Mutations in a minibinder against an ERCC4 domain-containing protein

The target was an ERCC4 domain-containing protein from Candidatus Anammoximicrobium sp., possibly a single domain of it, and the binder was an 89-residue helical minibinder.

Target sequence: MILQDTREQAPWTFTEIVFERRLWVIRRDVTTLLTGDYTIAGCEDRLVIERKSAADLVGSVTVGNARFRREHERMQVVVESGGFACVIVEGSLSAICDELDQDTGRRVTSESIMGAVASWPRRYGVHWLFAGDRRRAELLAFRVMLKWWRDLGR

Starting binder sequence: SKRSKEDIKVVVKLLTFLVKESPDLSKEGIKEIAKDFVKQMKEQGFAVLPPKNLGKLASEVFKAAKEKGLNEETAEDYLIFVVEEMKKN

Predicted complex (target, then binder):
């Protein structure tokens, strides 16, 4: 069972997922999480998945930087205790940077994205996964959670 | 209950998806898929089990299948086998 944070504004439903030649039946429960948007029930202190749209990522790295760093500090606590934390982005790095570079008033913003990608994952132990689009981000979150679950021995 | 209504909505969506993706399966193939589907429902703790809720489930699945122009015989087969599997445990 997947836990979804009450503050998640654009939730993935985890429906219509065909993997390993079966339709996966996944139940979501909406509850308050200390950090992140998704985890597996019973893994709240060990597994953290943060969803970011392309626009949300840009805002979080620029105007929302201090808040996003504090979120990473909370995820770092999970990682340092032996858990896993990731940010799954509903876009590609190249497409995000290309769009920012088209807006000449935002060239510094493209450099800000590149700088964050180059340093924050190592600084905090939080993985940044660029899924390319929203559906692939949902499927990648499913695969991350399934791999985690299977690695625990099910 | 509120949770049961949400569970029924998810199950309707998933069965409708199965009907859409399986228009040419044999009854035996549909039965195998329905068996695995019900197994997963139980493992996830879905609350779609009281007999009165089965009628609503069937009504909603047929309605969705008709609205989307899907094979109603396939929908019937899925519903029959899903209901049979739910009653076994």
């Amino acid at each position: 069972m997947i836990l979804q944070d009450t503050r998640e504004q654009a939730p993935w439903t985890f429906t219509e997922i065909v993997f390993e030649r079966r339709l996966w039946v996944i139940r979501r429960d909406v509850t308050t999480l200390l950090t992140g948007d998704y985890t597996i029930a019973g893994c709240e202190d060990r597994l953290v998945i943060e969803r970011k749209s392309a626009a949300d990522l840009v805002g979080s790295v620029t105007v929302g930087n201090a808040r996003f760093r504090r979120e990473h500090e909370r995820m770092q606590v999970v990682v340092e205790s032996g858990g896993f934390a990731c940010v799954i982005v509903e876009g590609s790095l190249s497409a995000i940077c290309d769009e920012l570079d088209q807006d000449t008033g935002r060239r510094v913003t493209s450099e800000s994205i590149m700088g964050a990608v180059a340093s924050w994952p190592r600084r905090y132990g939080v993985h940044w996964l660029f899924a390319g689009d929203r559906r692939r981000a949902e499927l990648l979150a499913f695969r991350v959670m399934l791999k985690w679950w299977r690695d625990l021995g099910r | 209950s509120k949770r049961s209504k949400e569970d029924i909505k998810v199950v309707v969506k998933l069965l409708t998806f199965l009907v859409k993706e399986s228009p040419d399966l044999s009854k035996e193939g549909i039965k195998e898929i329905a068996k695995d589907f019900v197994k997963q429902m139980k493992e996830q703790g879905f609350a779609v089990l009281p007999p009165k809720n089965l009628g609503k489930l069937a009504s909603e699945v047929f309605k969705a299948a008709k609205e989307k122009g899907l094979n109603e015989e396939t929908a019937e087969d899925y519903l029959i086998f899903v209901v049979e599997e739910m009653k076994k445990n």

The site centered on a target loop, R22 to I26, and the strand that followed, R27 to D29, with M1, E16 and V18 nearby. It offered hydrophobic side chains flanked by charged ones. Nothing was measured in a laboratory: every structure and every effect came from prediction. Each variant carried binder mutations and was compared with the working design, the best one up to that point.

The first variant, F to K at position 17 with Q to N at position 44, was strongly disfavored by the calculation. Binder F17 in helix 1 had rested against target E16, V18 and L23, while Q44 in helix 2 had hydrogen-bonded to the backbone of target R27. No reliable pose emerged. Lysine probably suited the hydrophobic patch poorly, and asparagine may have been too short to reach the backbone.

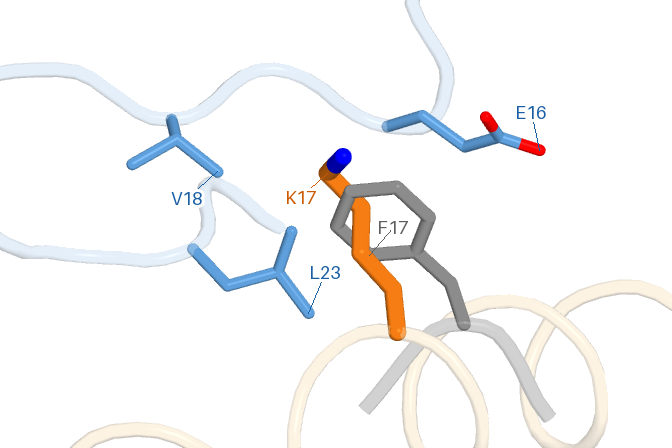
F to K at position 17, with the old side chain in gray, the new one in orange, and target E16, V18 and L23 in blue. Each close-up shows one of several predicted models, with close polar atoms joined by dashes; the discussion ignores those that don't recur across predictions.

V to S at position 10 with V to G at position 11 was predicted to diminish binding sharply. Neither valine had made a steady target contact, so lost contacts did not explain why the variant could not be placed with confidence. Serine and glycine may have destabilized helix 1.

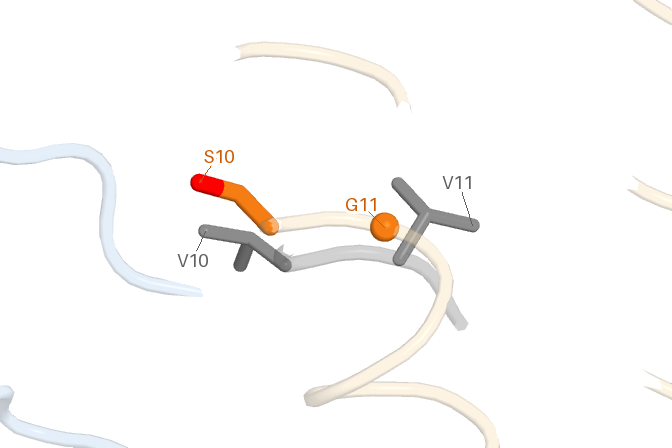
V to S at position 10 and V to G at position 11, laid onto the earlier design's pose.

Combining L to I at position 14 with D to N at position 36 was expected to give a much weaker binder. Binder L14 had touched target T15, L23 and V25, and binder D36 had formed a salt bridge with target R22. The new pose was uncertain. Asparagine removed the negative charge, and beta-branched isoleucine may have fitted the helix poorly.

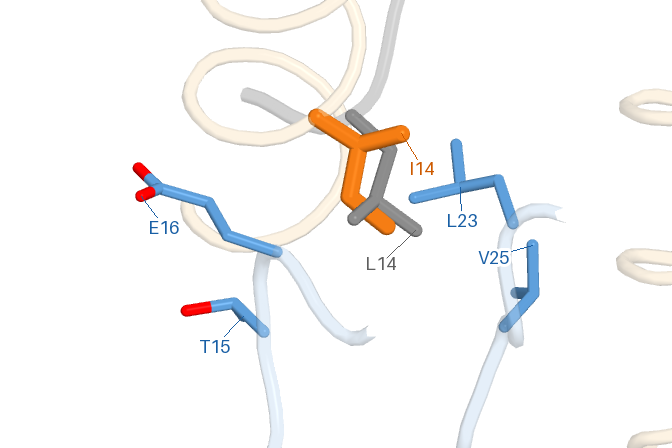
L to I at position 14, with target T15, E16, L23 and V25.

The calculation strongly disfavored R to D at position 3 with F to A at position 17. Binder R3 had lain against the like-charged target R27, so an acid there looked reasonable, yet no dependable complex resulted. Losing the ring that covered target V18 and L23 was a plausible cause.

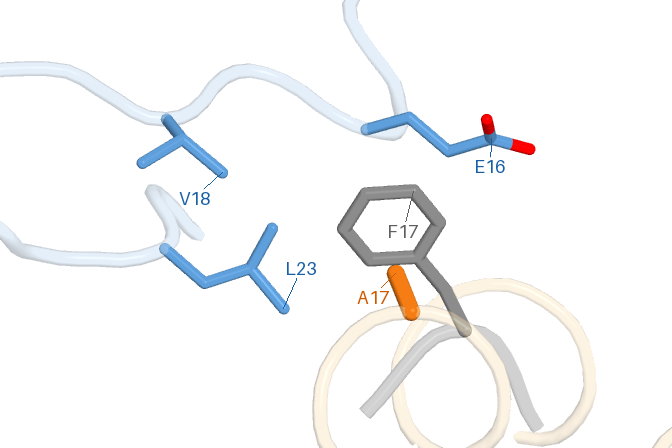
F to A at position 17, with target E16, V18 and L23.

L to A at position 14 with P to L at position 50 was predicted to boost binding. Alanine kept only the contact with target V25, and loop position 50 had no steady target contact before or after. Binder Q44 gained hydrogen bonds to target V25 and R27, and D36 settled against target R22, while F46 lost target I26. A smaller residue at 14 may have let helix 2 seat better, though the loop mutation could also have contributed. Both mutations entered the working design.

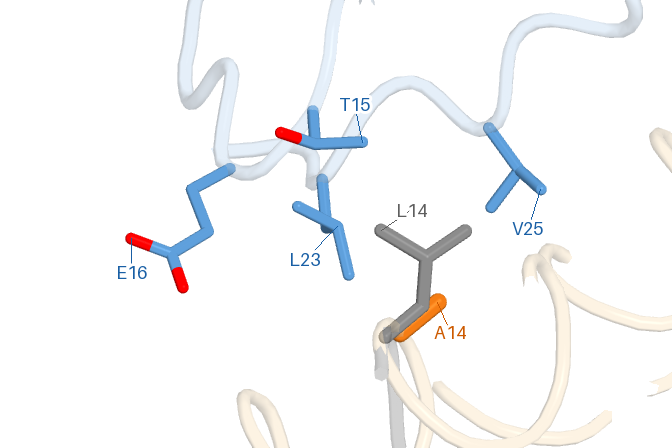
L to A at position 14, with target T15, E16, L23 and V25.

V to S at position 10 with Q to N at position 44 was predicted to be very harmful. Serine lost the valine's glancing contact with target V25 and I26. Binder N44 kept the hydrogen bond from its own backbone to target R27, but lost glutamine's bonds to the backbone of V25 and R27, probably because it was one methylene shorter.

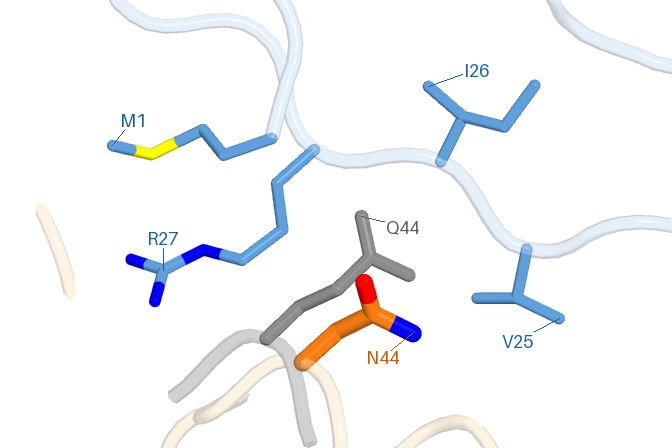
Q to N at position 44, with target M1, V25, I26 and R27.

The variant with V to T at position 10 and F to S at position 46 was expected to bind far more weakly. Binder F46, in a loop, had lain against target V25 and R27, and V10 had grazed target V25 and I26. No trustworthy pose remained, perhaps because both mutations put hydroxyl groups into the nonpolar surroundings of V25.

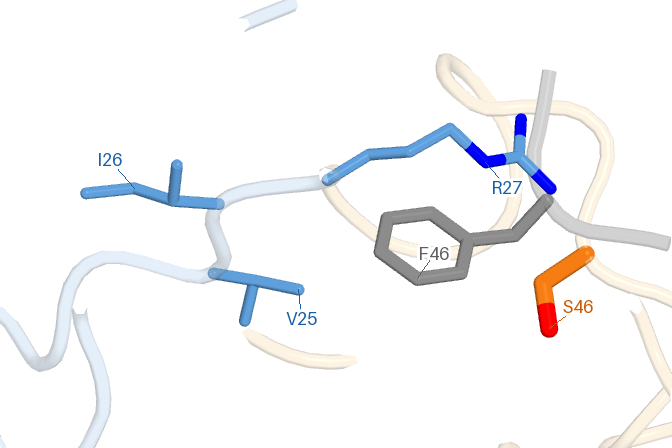
F to S at position 46, with target V25, I26 and R27.

R to E at position 3 with F to I at position 17 was disfavored by the calculation. In the working design, binder R3 formed a salt bridge with target D29 and a hydrogen bond to the R28 backbone, and glutamate kept neither. Isoleucine still touched target E16 and L23 but no longer reached V18. A new salt bridge from binder K13 to target E16 apparently did not compensate.

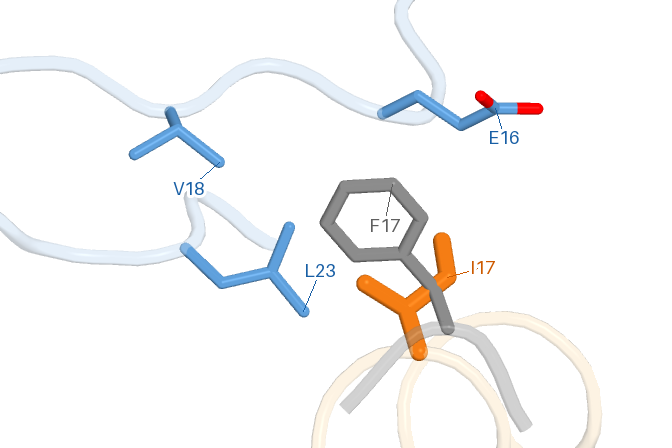
F to I at position 17, with target E16, V18 and L23.

Pairing A to G at position 14 with Q to M at position 44 was predicted to diminish binding. Glycine gave up target V25 and only brushed L23. Methionine had roughly glutamine's length but no amide, and the side-chain hydrogen bonds to the target backbone disappeared, suggesting that reach alone was insufficient.

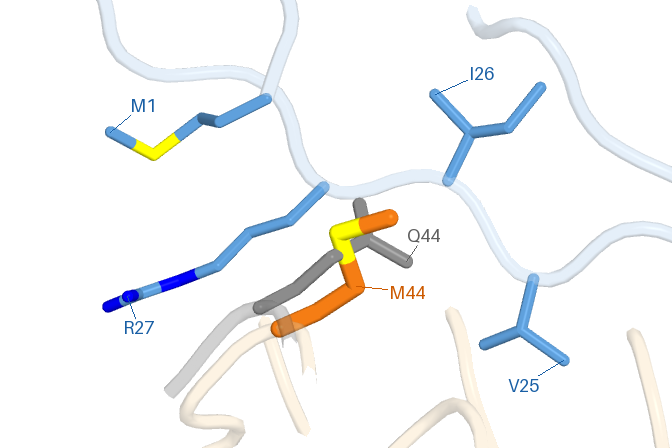
Q to M at position 44, with target M1, V25, I26 and R27.

F to W at position 37 with G to F at position 45 was heavily disfavored in the calculation. Binder F37 had contacted target V25, and the G45 backbone had hydrogen-bonded to target R27. The variant had no reliable placement. Tryptophan may have crowded V25, or the loop may have needed glycine's conformational freedom.

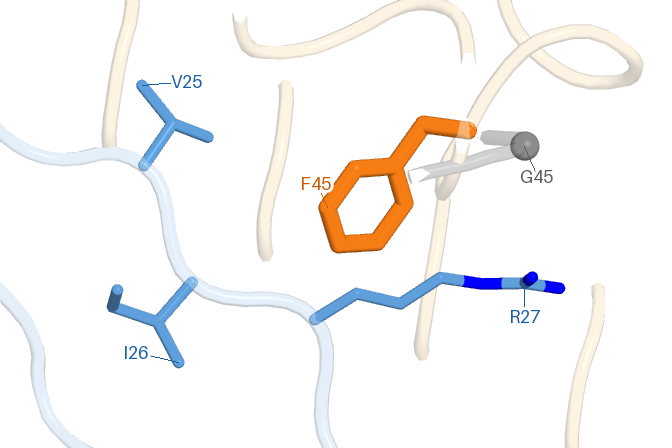
G to F at position 45, laid onto the earlier design's pose, with target V25, I26 and R27.

D to R at position 7 with Q to R at position 40 was predicted to be severely harmful. Binder D7 had formed a salt bridge with target R27, while Q40 had touched target R22 and V25 and hydrogen-bonded to the backbone of L23 and V25. The pose became uncertain, plausibly because each new arginine would have faced a target arginine.

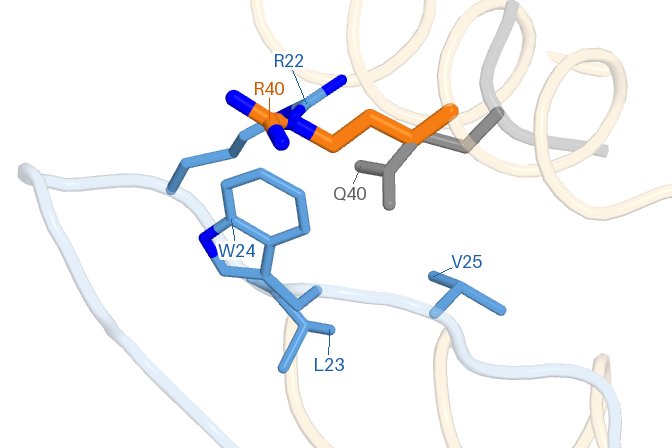
Q to R at position 40, laid onto the earlier design's pose, with target R22, L23, W24 and V25.

With R to Y at position 3 and D to Y at position 7, the design was expected to be a much weaker binder. Binder Y3 scarcely reached target D29, while Y7 lay against target R27 and hydrogen-bonded to it and to D29. These neutral contacts seemed a poor substitute for the original salt bridges.

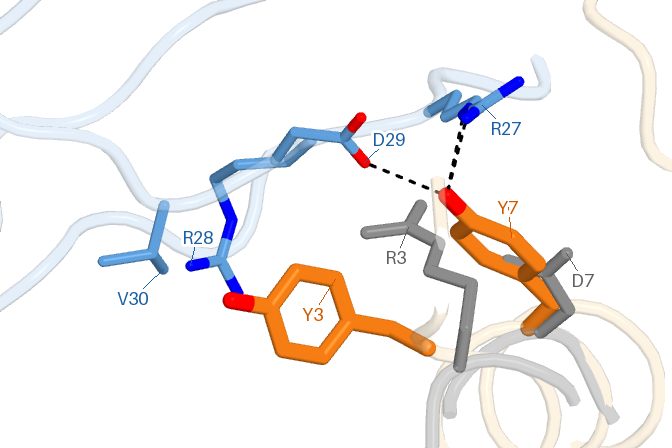
R to Y at position 3 and D to Y at position 7, with target R27, R28, D29 and V30.

M to L at position 41 with K to Q at position 68 was favored by the calculation. Methionine had made no steady target contact, whereas leucine rested against target V25, which binder Q40 stopped packing against. Position 68 in helix 3 had no steady target contact in either form. Better hydrophobic packing around V25 was the likelier explanation, although the mutations were not tested separately. Both were carried into the working design.

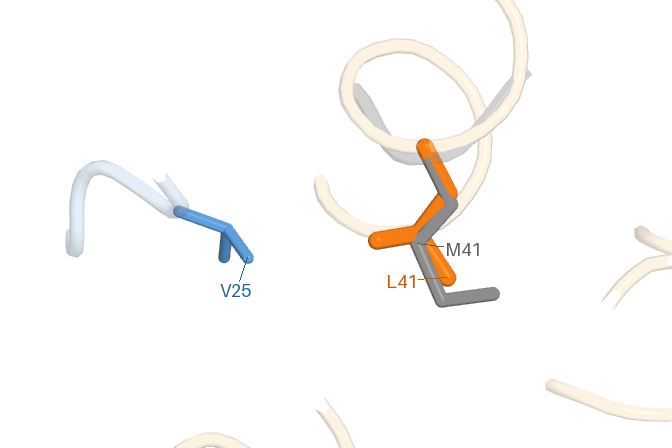
M to L at position 41, with target V25.

I to L at position 33 with Q to N at position 44 was predicted to be harmful. Neither residue at binder position 33 engaged the target steadily. Asparagine again lost the bonds to the backbone of target V25 and R27, the probable cost, even though binder Q40 regained its packing against V25.

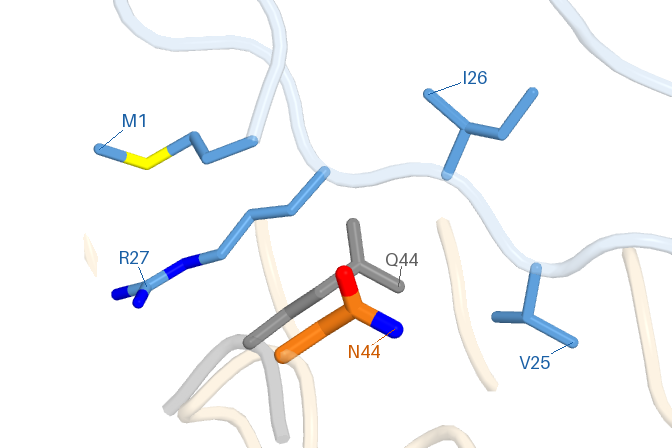
Q to N at position 44, with target M1, V25, I26 and R27.

V to S at position 10 with L to Y at position 41 was expected to give a far weaker binder. Binder V10 had grazed target V25 and I26, and L41 had rested on target V25. The variant could not be placed reliably, perhaps because tyrosine was too bulky and serine too polar for that hydrophobic cluster.

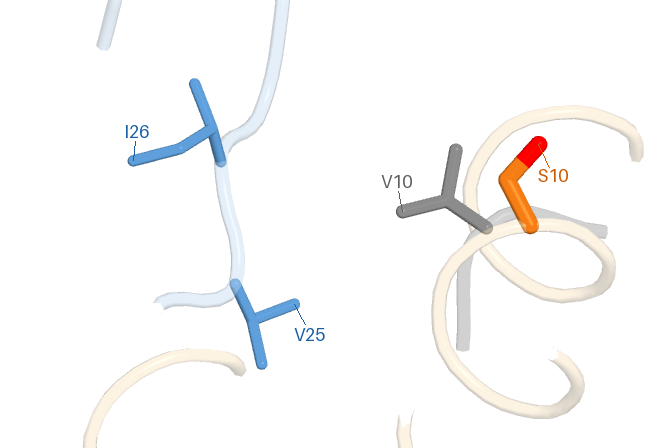
V to S at position 10, laid onto the earlier design's pose, with target V25 and I26.

S to T at position 26 with D to K at position 77 was predicted to be harmless, leaving binding about the same. These binder positions, in a loop and helix 4, had no lasting target contacts, which may explain why even a charge reversal was tolerated. The working design stayed unchanged.

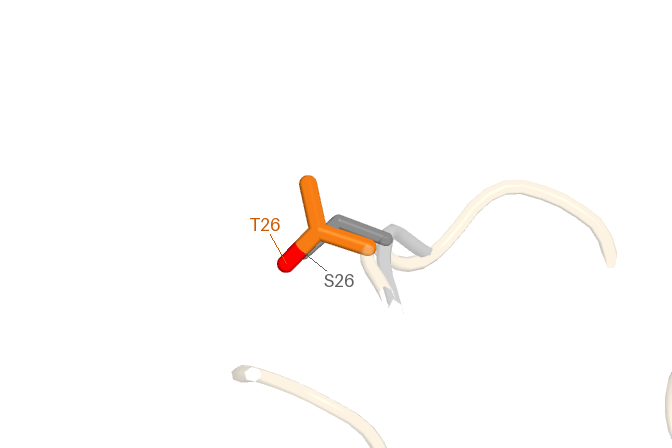
S to T at binder position 26, with no target residue near enough to be drawn.

V to S at position 10 with I to L at position 33 was disfavored by the calculation. Serine lost the light touch on target V25 and I26, binder position 33 still made no steady target contact, and binder Q40 regained its packing against V25. Such small changes did not clearly explain the result; the binder's own packing may have suffered.

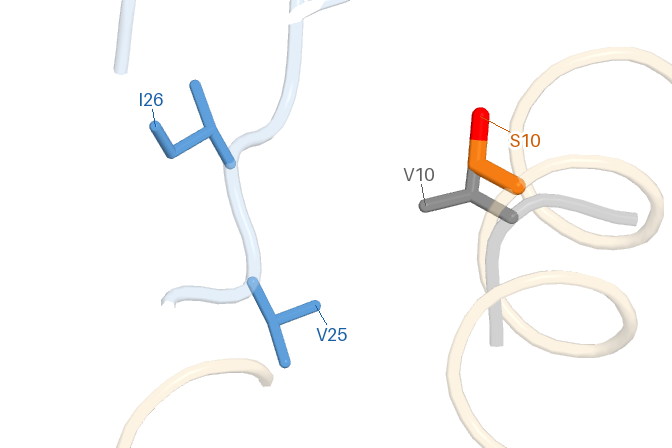
V to S at position 10, with target V25 and I26.

The best design overall carried L to A at position 14, M to L at position 41, P to L at position 50 and K to Q at position 68. It was expected to be a stronger binder than the starting design, and its interface was predicted with confidence.

Final binder sequence: SKRSKEDIKVVVKALTFLVKESPDLSKEGIKEIAKDFVKQLKEQGFAVLLPKNLGKLASEVFKAAKEQGLNEETAEDYLIFVVEEMKKN

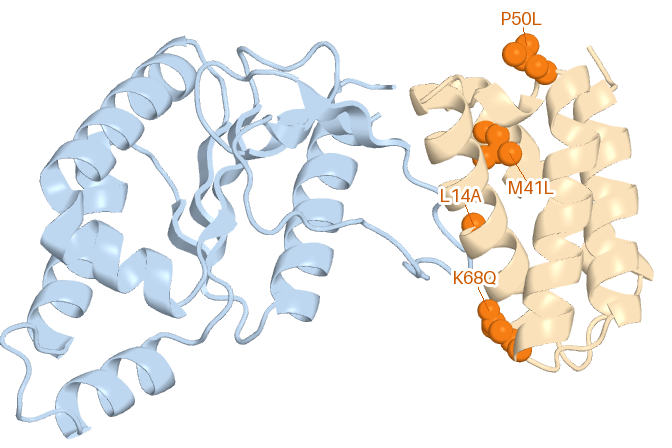
The whole final complex, with the target in pale blue, the binder in pale orange, and side chains that differ from the start as orange spheres.

Mutations always came in pairs, so preferences at single positions were inferred. The predictions favored a hydrophobic cluster around target V25, formed by a small alanine at binder position 14 together with F37, L41 and F46, with V10 at its edge. Binder F17 and L18 covered target L23, and the F17 ring also reached V18. Glutamines at binder positions 40 and 44 hydrogen-bonded to the target backbone, and the backbone of binder G45 bonded to target R27. Complementary charges lined the rim, pairing binder R3 with target D29, D7 with target R27, and D36 with target R22. The predictions went against variants that put polar or oversized side chains into the hydrophobic cluster, replaced the ring at 17 or the glycine at 45, shortened Q44 or removed its amide, or neutralized or reversed the rim charges.